The target was an HTH merR-type domain-containing protein.

Target sequence: MQAITIGEASRRTGWSPRMLRYLEQTGLVAPRRTNASYRRYGIRELNQLSALGELRRRFGVELSELTFALRLRRDPELRAAVETWLEGTSVPASDDVSPAWFEWEQRKHERLLAARDAA

Starting minibinder sequence: SEEEEKKKVEELLEKQEEKAEEVAKSVKNKEAFREVVKEILEIAKKALKKGKYEEARFLPRYLWDFFNAGFSQ

Backbone model:
Amino acid sequence: MQAITIGEASRRTGWSPRMLRYLEQTGLVAPRRTNASYRRYGIRELNQLSALGELRRRFGVELSELTFALRLRRDPELRAAVETWLEGTSVPASDDVSPAWFEWEQRKHERLLAARDAA
Amino acid sequence: SEEEEKKKVEELLEKQEEKAEEVAKSVKNKEAFREVVKEILEIAKKALKKGKYEEARFLPRYLWDFFNAGFSQ
């Protein structure tokens, strides 16, 4: 079991502790809690933080634009519909695949490995 | 050219919007589905307006992967 504190998650990911609390409050990142309200950030939460960071830095996405879609995480039928909608629109299978997409996928894998190693 | 790339991305987003309406025909909660589609495409269109053509092209898929990853890991 690997879990780090909000302070260590802040240092690892570059998100301020204030922003980490905001992300928890909105549900974009939902770290598990131990006794006495200690937040625990595992590999799943670090992945979410890394992805949010890339969406914000690379793609200019505002966090407020994402909260409406948390419904996707709790509604399997809606998720399946969105998957059907986006099926066949994957760019990685095209000869014209953007370097940004491959870079993002590779960075996601590297962030996962780094998070595991730090524990 | 820049204008050609912009036109290609505009056409892709238009096709995605059309595909969404086709998918909506078989969705029970059409209103919720259309709302999500609208929000995803608005984010991509915003990037397009900022001249981020490559990013706008990938944004719907990127957003989906972010939301889906929260359940896979």

Every structure and outcome below was predicted by a model, and none was tested experimentally.

## Trial 1: Ala69 and Phe71

The first trial paired Ala69→Ile with Phe71→Ala, near the end of the binder's third helix. Ala69 had no steady contact with the target, while Phe71 rested against target Arg73. The variant's predicted affinity rose above that of the starting design, making it the parent, the best design so far and the base for further edits.

Ile69 reached target Arg44, Asn47 and Gln48, and Ala71 touched target Arg73 and Arg79. Isoleucine may have covered surface that alanine was too short to reach, though this trial could not separate the two edits.

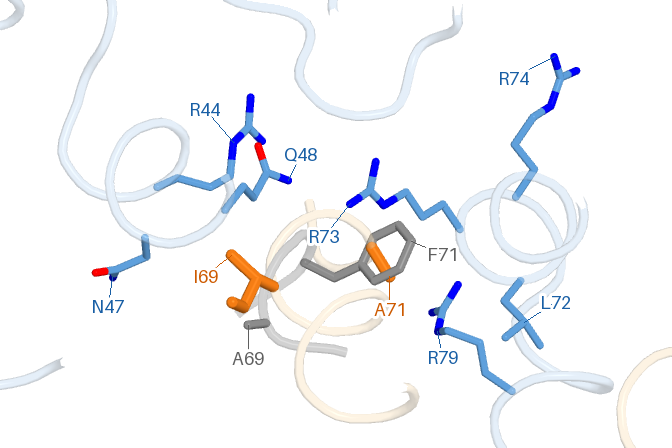
Ala69→Ile and Phe71→Ala near target Arg44, Asn47, Gln48, Arg73 and Arg79, with old side chains gray, new ones orange and target residues blue. In every panel, a dashed line is a polar contact in that particular model; the description keeps to bonds found in a majority of the models.

## Trial 2: Leu59 and Tyr62

Leu59→Met and Tyr62→Phe changed two helix 3 residues that both touched target Phe59, with the tyrosine also meeting Trp101 and Trp104. The predicted outcome for binding was essentially no change, and the parent stayed.

The binder shifted, and both new side chains reached target Leu55. Phe62 also found target Ala51 and Phe102 but left Phe59 and Trp104, perhaps exchanging one hydrophobic fit for an equivalent one.

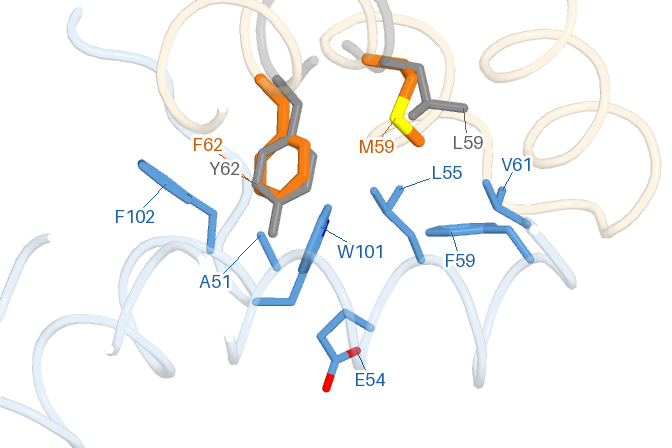
Leu59→Met and Tyr62→Phe with target Ala51, Leu55, Phe59, Trp101 and Phe102.

## Trial 3: Arg57

Arg57→Met replaced a helix 3 residue that formed a salt bridge with target Asp96. The edit favored binding in the model and was carried forward.

Met57 settled against target Pro92, and binder Arg61 gained hydrogen bonds to the backbone of target Leu86 and Thr89. Water competes for exposed salt bridges, so a nonpolar contact with proline, together with those new bonds, may have been worth more.

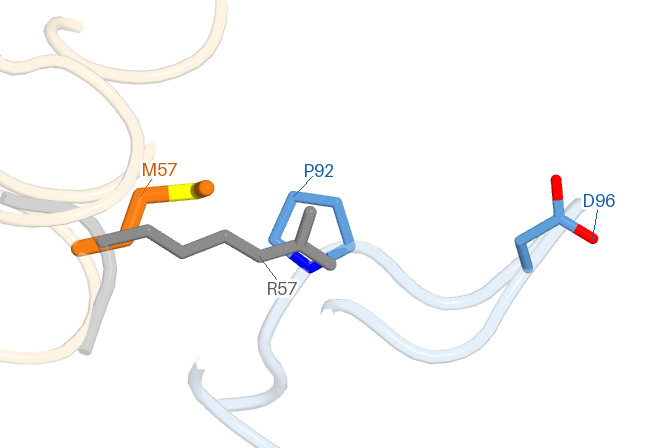
Arg57→Met with target Pro92 and Asp96.

## Trial 4: Glu54 and Phe67

Glu54→Lys and Phe67→Ala came together in helix 3. Glu54 hydrogen-bonded to target Ser98 and touched Ala100, while Phe67 sat among target Leu28, Leu66, Ala69, Leu70 and Leu72. Predicted affinity stayed about level with the parent's, so the pair was set aside.

Lys54 found no steady partner. Ala67 kept target Ala69 and Leu72, and its backbone hydrogen-bonded to Arg73. Either both edits mattered little, or their effects cancelled.

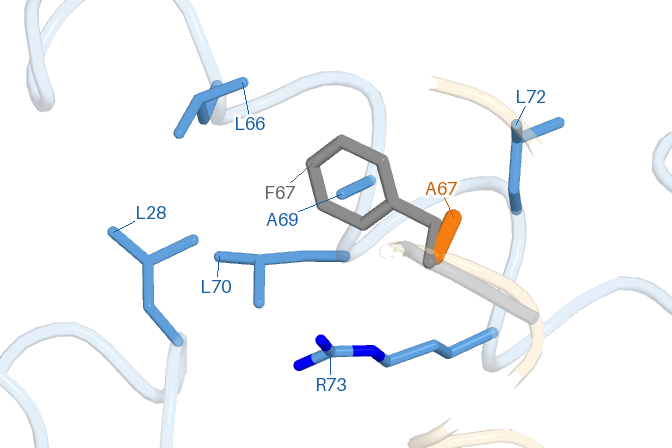
Phe67→Ala with target Leu28, Leu66, Ala69, Leu70, Leu72 and Arg73.

## Trial 5: Glu39

Glu39→Ile altered a helix 2 residue lying against target Phe68. The outcome was a steep decline in predicted binding.

Ile39 still touched Phe68, but binder Ile43 lost that ring, and binder Val36 lost target Arg71 and Leu72. A branched, uncharged side chain may have disturbed how the helix sat, although contacts gained elsewhere make the size of the drop hard to explain.

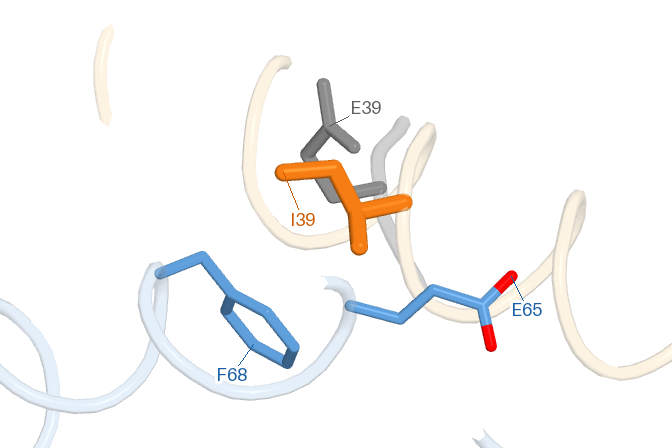
Glu39→Ile with target Glu65 and Phe68.

## Trial 6: Ile69

Ile69→Asn replaced a residue that leaned on target Asn47 and Gln48 and hydrogen-bonded to Gln48 through its backbone. The edit was predicted to disfavor binding and was dropped.

Asn69 only grazed target Arg44, Asn47 and Gln48. Polar residues also offer carbon-rich stems to pack against, and isoleucine probably used that surface better than a small amide could.

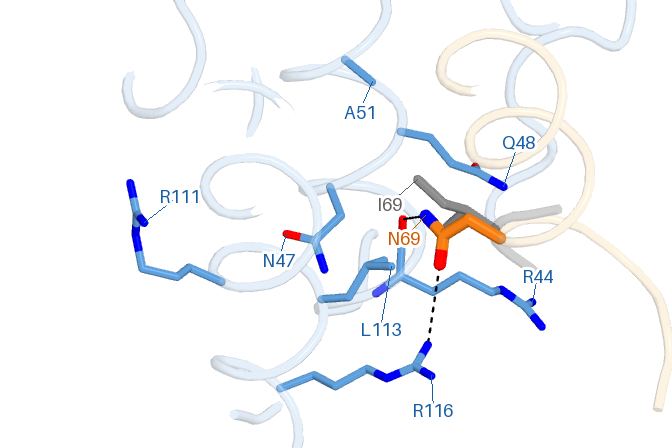
Ile69→Asn with target Arg44, Asn47, Gln48 and Ala51.

## Trial 7: Phe66

Phe66→His changed a helix 3 ring nestled among target Leu28, Gln48, Ala51, Leu52 and Leu55. The variant's computed affinity sank below the parent's.

His66 left that cluster and touched target Lys108 instead. The mostly hydrophobic pocket probably offered too little to repay stripping water from histidine's polar ring. Phe66 stayed.

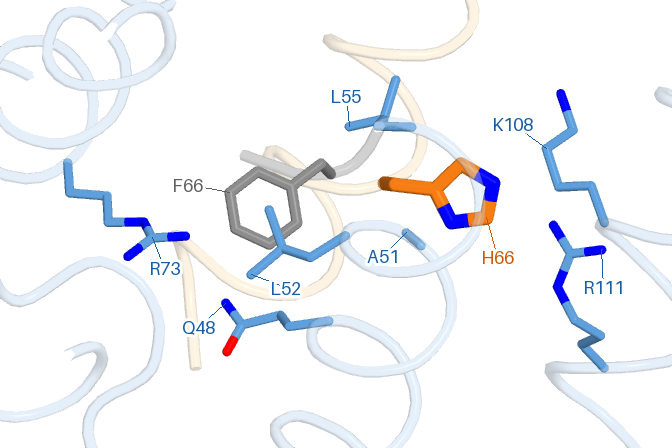
Phe66→His with target Gln48, Ala51, Leu52, Leu55 and Lys108.

## Trial 8: Pro60

Pro60→Ala removed a helix 3 proline that only brushed target Leu86. The modelled result was a large decline in binding.

Ala60 made no steady contact, and the binder shifted, losing the salt bridge from its Glu35 to target Arg71 while its Glu39 took over that partner. Proline constrains the backbone and can bend a helix, so its role may have been to position other residues.

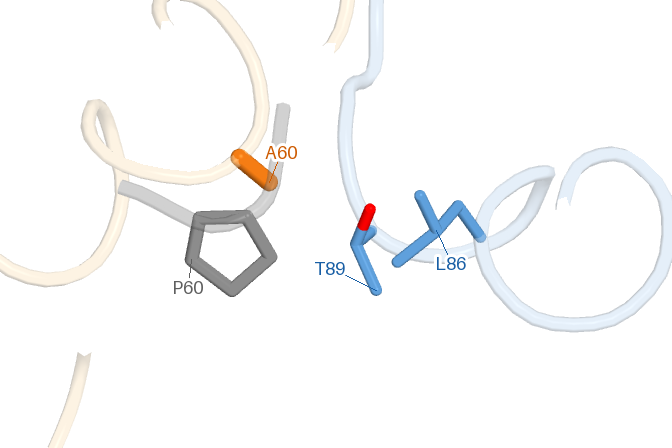
Pro60→Ala with target Leu86 and Thr89.

## Trial 9: Leu63

Leu63→Ala shortened a helix 3 side chain that pressed against target Leu55. This strongly disfavored binding in the prediction.

Ala63 scarcely reached Leu55, and the binder also lost hydrogen bonds to target Arg58 and Gln48. Leucine's bulk probably filled a hydrophobic gap and helped seat the whole helix. The parent was kept.

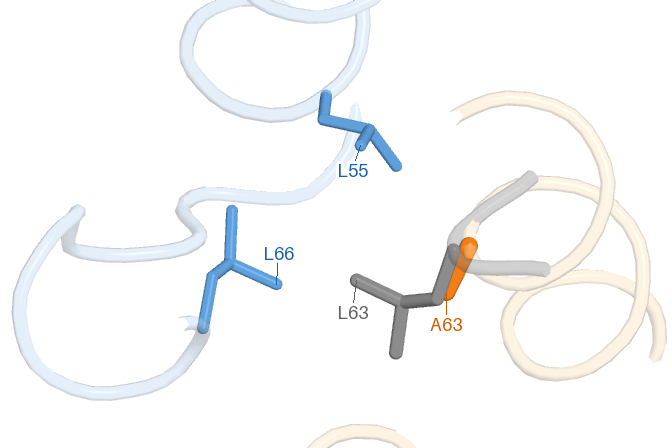
Leu63→Ala with target Leu55 and Leu66.

## Trial 10: Phe58 and Trp64

This trial combined Phe58→Glu and Trp64→Tyr in helix 3. Phe58 touched target Val91, Ser98, Ala100 and Trp101, and Trp64 lay against target Arg79, Val82, Glu83 and Leu86. Expected affinity remained close to the parent's, and neither edit was kept.

Glu58 formed a salt bridge with target Arg58, while Tyr64 kept the tryptophan's neighbors and hydrogen-bonded to Glu83. These gains may have been offset by the lost Phe58 packing and the loss of binder Arg61's bonds to the target backbone.

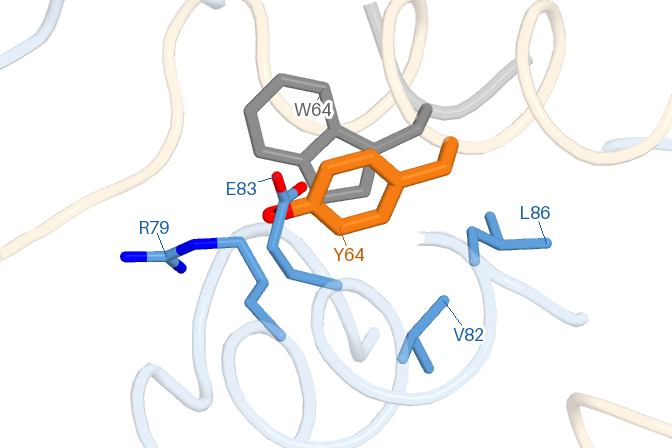
Trp64→Tyr with target Arg79, Val82, Glu83 and Leu86.

## Trial 11: Lys19

Lys19→Phe changed a helix 1 residue that lightly touched target Trp85, Gly88 and Thr89. The computed outcome was no real change in binding, so Lys19 remained.

Phe19 packed more fully against the same residues. The added contact may have been too exposed to contribute much.

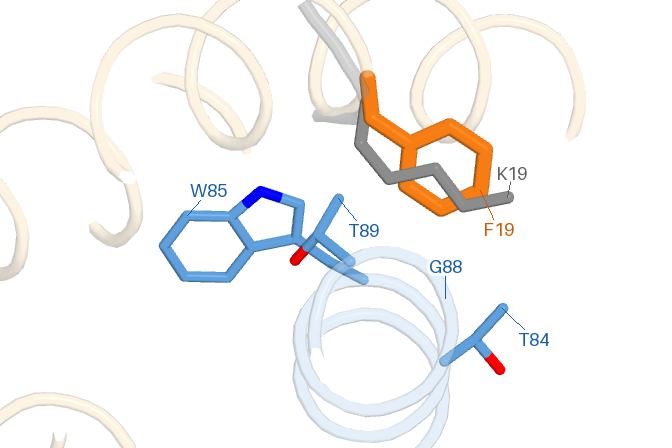
Lys19→Phe with target Thr84, Trp85, Gly88 and Thr89.

## Trial 12: Ile69

Ile69→His revisited the binder residue resting on target Asn47 and Gln48. The edit disfavored predicted binding and was discarded.

His69 made only glancing contact with target Arg44 and Gln48, and binder Trp64 lost target Arg79. As with asparagine, a polar side chain seemed to fit this surface less snugly than isoleucine.

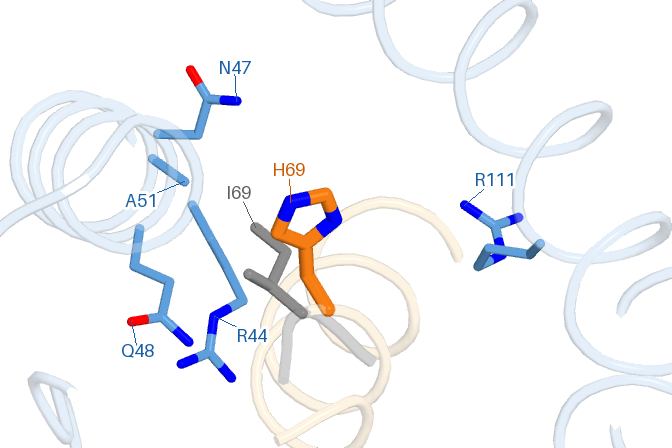
Ile69→His with target Arg44, Asn47, Gln48 and Ala51.

## Trial 13: Phe67

Phe67→Ala was now tried alone, removing the ring that contacted target Leu28, Leu66, Ala69, Leu70 and Leu72. Predicted affinity climbed above the parent's, and this variant became the new parent.

Ala67 retained only target Ala69 and Leu72, but binder Leu63 gained target Phe68, and binder Phe66 gained target Ala69. Binder Glu39 also replaced Glu35 in the salt bridge to target Arg71. The ring may have crowded the site and held its neighbors back. In hindsight, Glu54→Lys probably masked this benefit in trial 4.

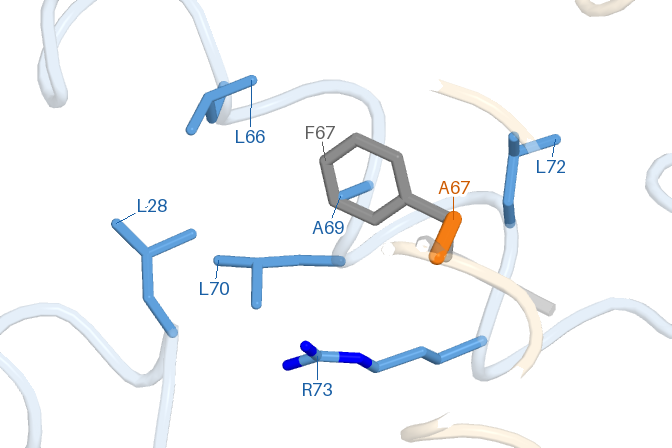
Phe67→Ala with target Leu28, Leu66, Ala69, Leu70 and Leu72.

## Trial 14: Leu59 and Ile69

Leu59→Phe and Ile69→Leu were made together. Leu59 touched target Phe59 and Val61, and Ile69 touched target Asn47 and Gln48. The predicted result was a decline in binding, and the parent stayed.

Leu69 kept the same partners. The binder's new Phe59 met target Leu55, Phe59 and Leu66, while binder Leu63 lost target Leu55. The ring may have displaced Leu63, though the altered branching at position 69 could also have contributed.

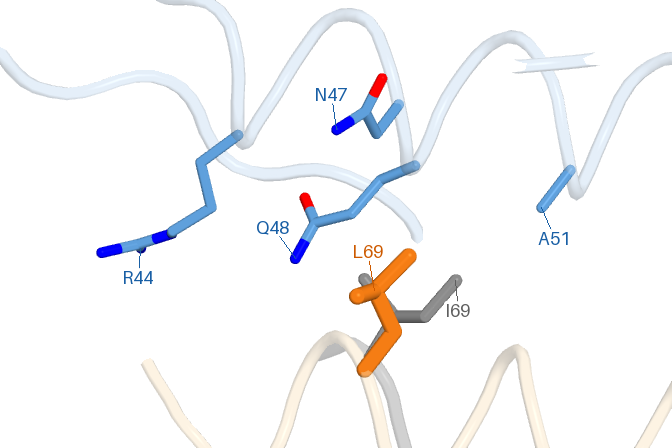
Ile69→Leu with target Arg44, Asn47, Gln48 and Ala51.

## Trial 15: Leu59 and Arg61

Leu59→Tyr was paired with Arg61→Trp. Leu59 lay against target Phe59 and Val61, while Arg61 touched target Leu86 and Trp104 and hydrogen-bonded with both. Together, the edits strongly disfavored modelled binding.

Tyr59 added target Leu55, which binder Leu63 again lost. Trp61 touched target Leu86, Val91 and Trp104 but made neither hydrogen bond. Crowding at 59, lost bonds at 61, or both could explain the drop.

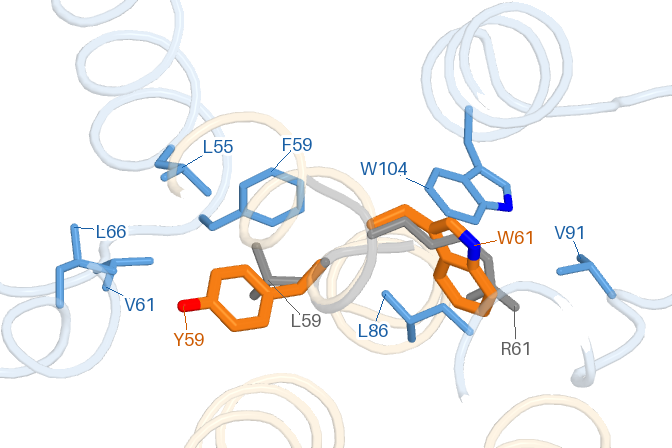
Leu59→Tyr and Arg61→Trp with target Leu55, Phe59, Val61, Leu86, Val91 and Trp104.

## Trial 16: Phe33

Phe33→Met replaced a helix 2 ring set against target Leu78, Ala81, Val82 and Trp85. Computed affinity held roughly level, leaving the parent in place.

Met33 reached the same residues, suggesting that this patch needed hydrophobic bulk more than an aromatic ring.

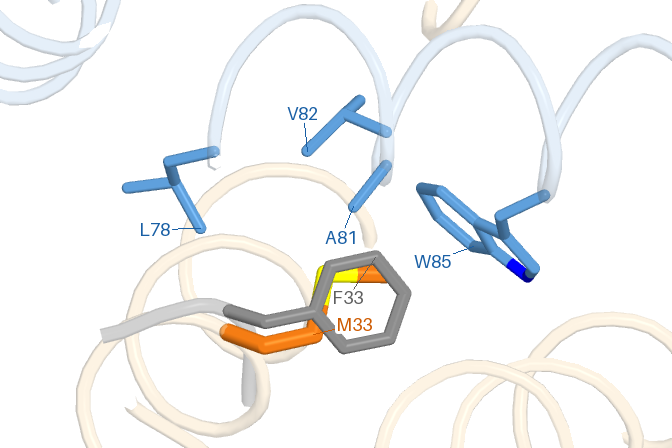
Phe33→Met with target Leu78, Ala81, Val82 and Trp85.

## Trial 17: Val37 and Tyr62

Val37→Ile in helix 2 accompanied Tyr62→Asp in helix 3. Val37 touched target Trp85, while Tyr62 met target Glu54, Phe59 and Arg107 and hydrogen-bonded to Glu103. The outcome was little change in predicted binding, and neither edit was adopted.

Ile37 added target Val82, whereas Asp62 made only faint contacts. That extra packing and a new salt bridge from binder Arg61 to target Glu83 may have compensated for the missing ring.

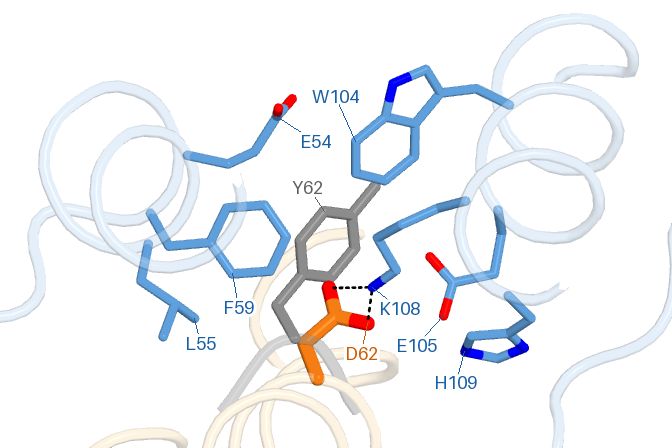
Tyr62→Asp with target Glu54, Leu55, Phe59, Trp104 and Lys108.

## Trial 18: Tyr62 and Ala67

Tyr62→Phe took the hydroxyl from the residue bonded to target Glu103, and Ala67→Trp enlarged the one beside target Ala69 and Leu72. The pair was predicted to disfavor binding heavily.

Phe62 touched target Phe59, Trp101 and Trp104, and Trp67 extended to target Arg73 and Arg79, but binder Glu39, Ile43 and Leu59 all lost contacts. Renewed crowding at 67 would fit trial 13, although the lost hydrogen bond may also have mattered.

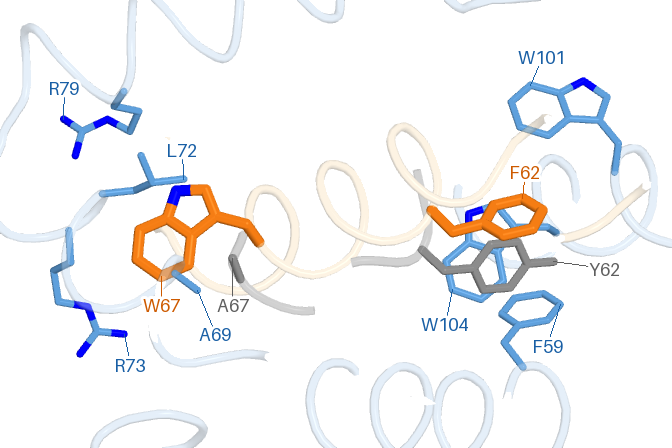
Tyr62→Phe and Ala67→Trp with target Phe59, Ala69, Leu72, Arg73, Arg79, Trp101 and Trp104.

## The resulting design

The best design came from trial 13. It carried Arg57→Met, Phe67→Ala, Ala69→Ile and Phe71→Ala, and was predicted to bind far better than the start, with a confidently modelled interface.

Final sequence: SEEEEKKKVEELLEKQEEKAEEVAKSVKNKEAFREVVKEILEIAKKALKKGKYEEAMFLPRYLWDFANIGASQ

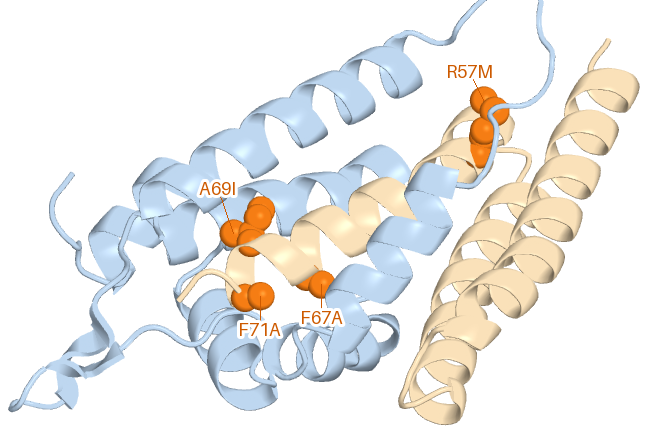
The final complex, with the target pale blue, the binder pale orange and side chains that differ from the start as orange spheres.

## What this target wants

The predictions favored a binder whose third helix presented hydrophobic side chains of carefully matched size: Leu63 against target Leu55 and Phe68, Phe66 in the pocket around target Leu52, and Ile69 across target Asn47 and Gln48. They preferred methionine to arginine at 57 and alanine to phenylalanine at 67. They also favored keeping Pro60, probably for helix shape, and Glu39 beside target Phe68 and Arg71.

Helices 1 and 2 covered target Trp85 with largely nonpolar residues, and either phenylalanine or methionine served at binder position 33. Binder Glu54 and Arg61 supplied hydrogen bonds that seemed worth preserving, though that evidence came from paired edits.

The predictions argued against polar replacements at binder positions 66 and 69, alanine at 60 or 63, and isoleucine at 39. Large rings at 67, and possibly at 59, were also best avoided: they touched more of the target themselves, but apparently at their neighbors' expense.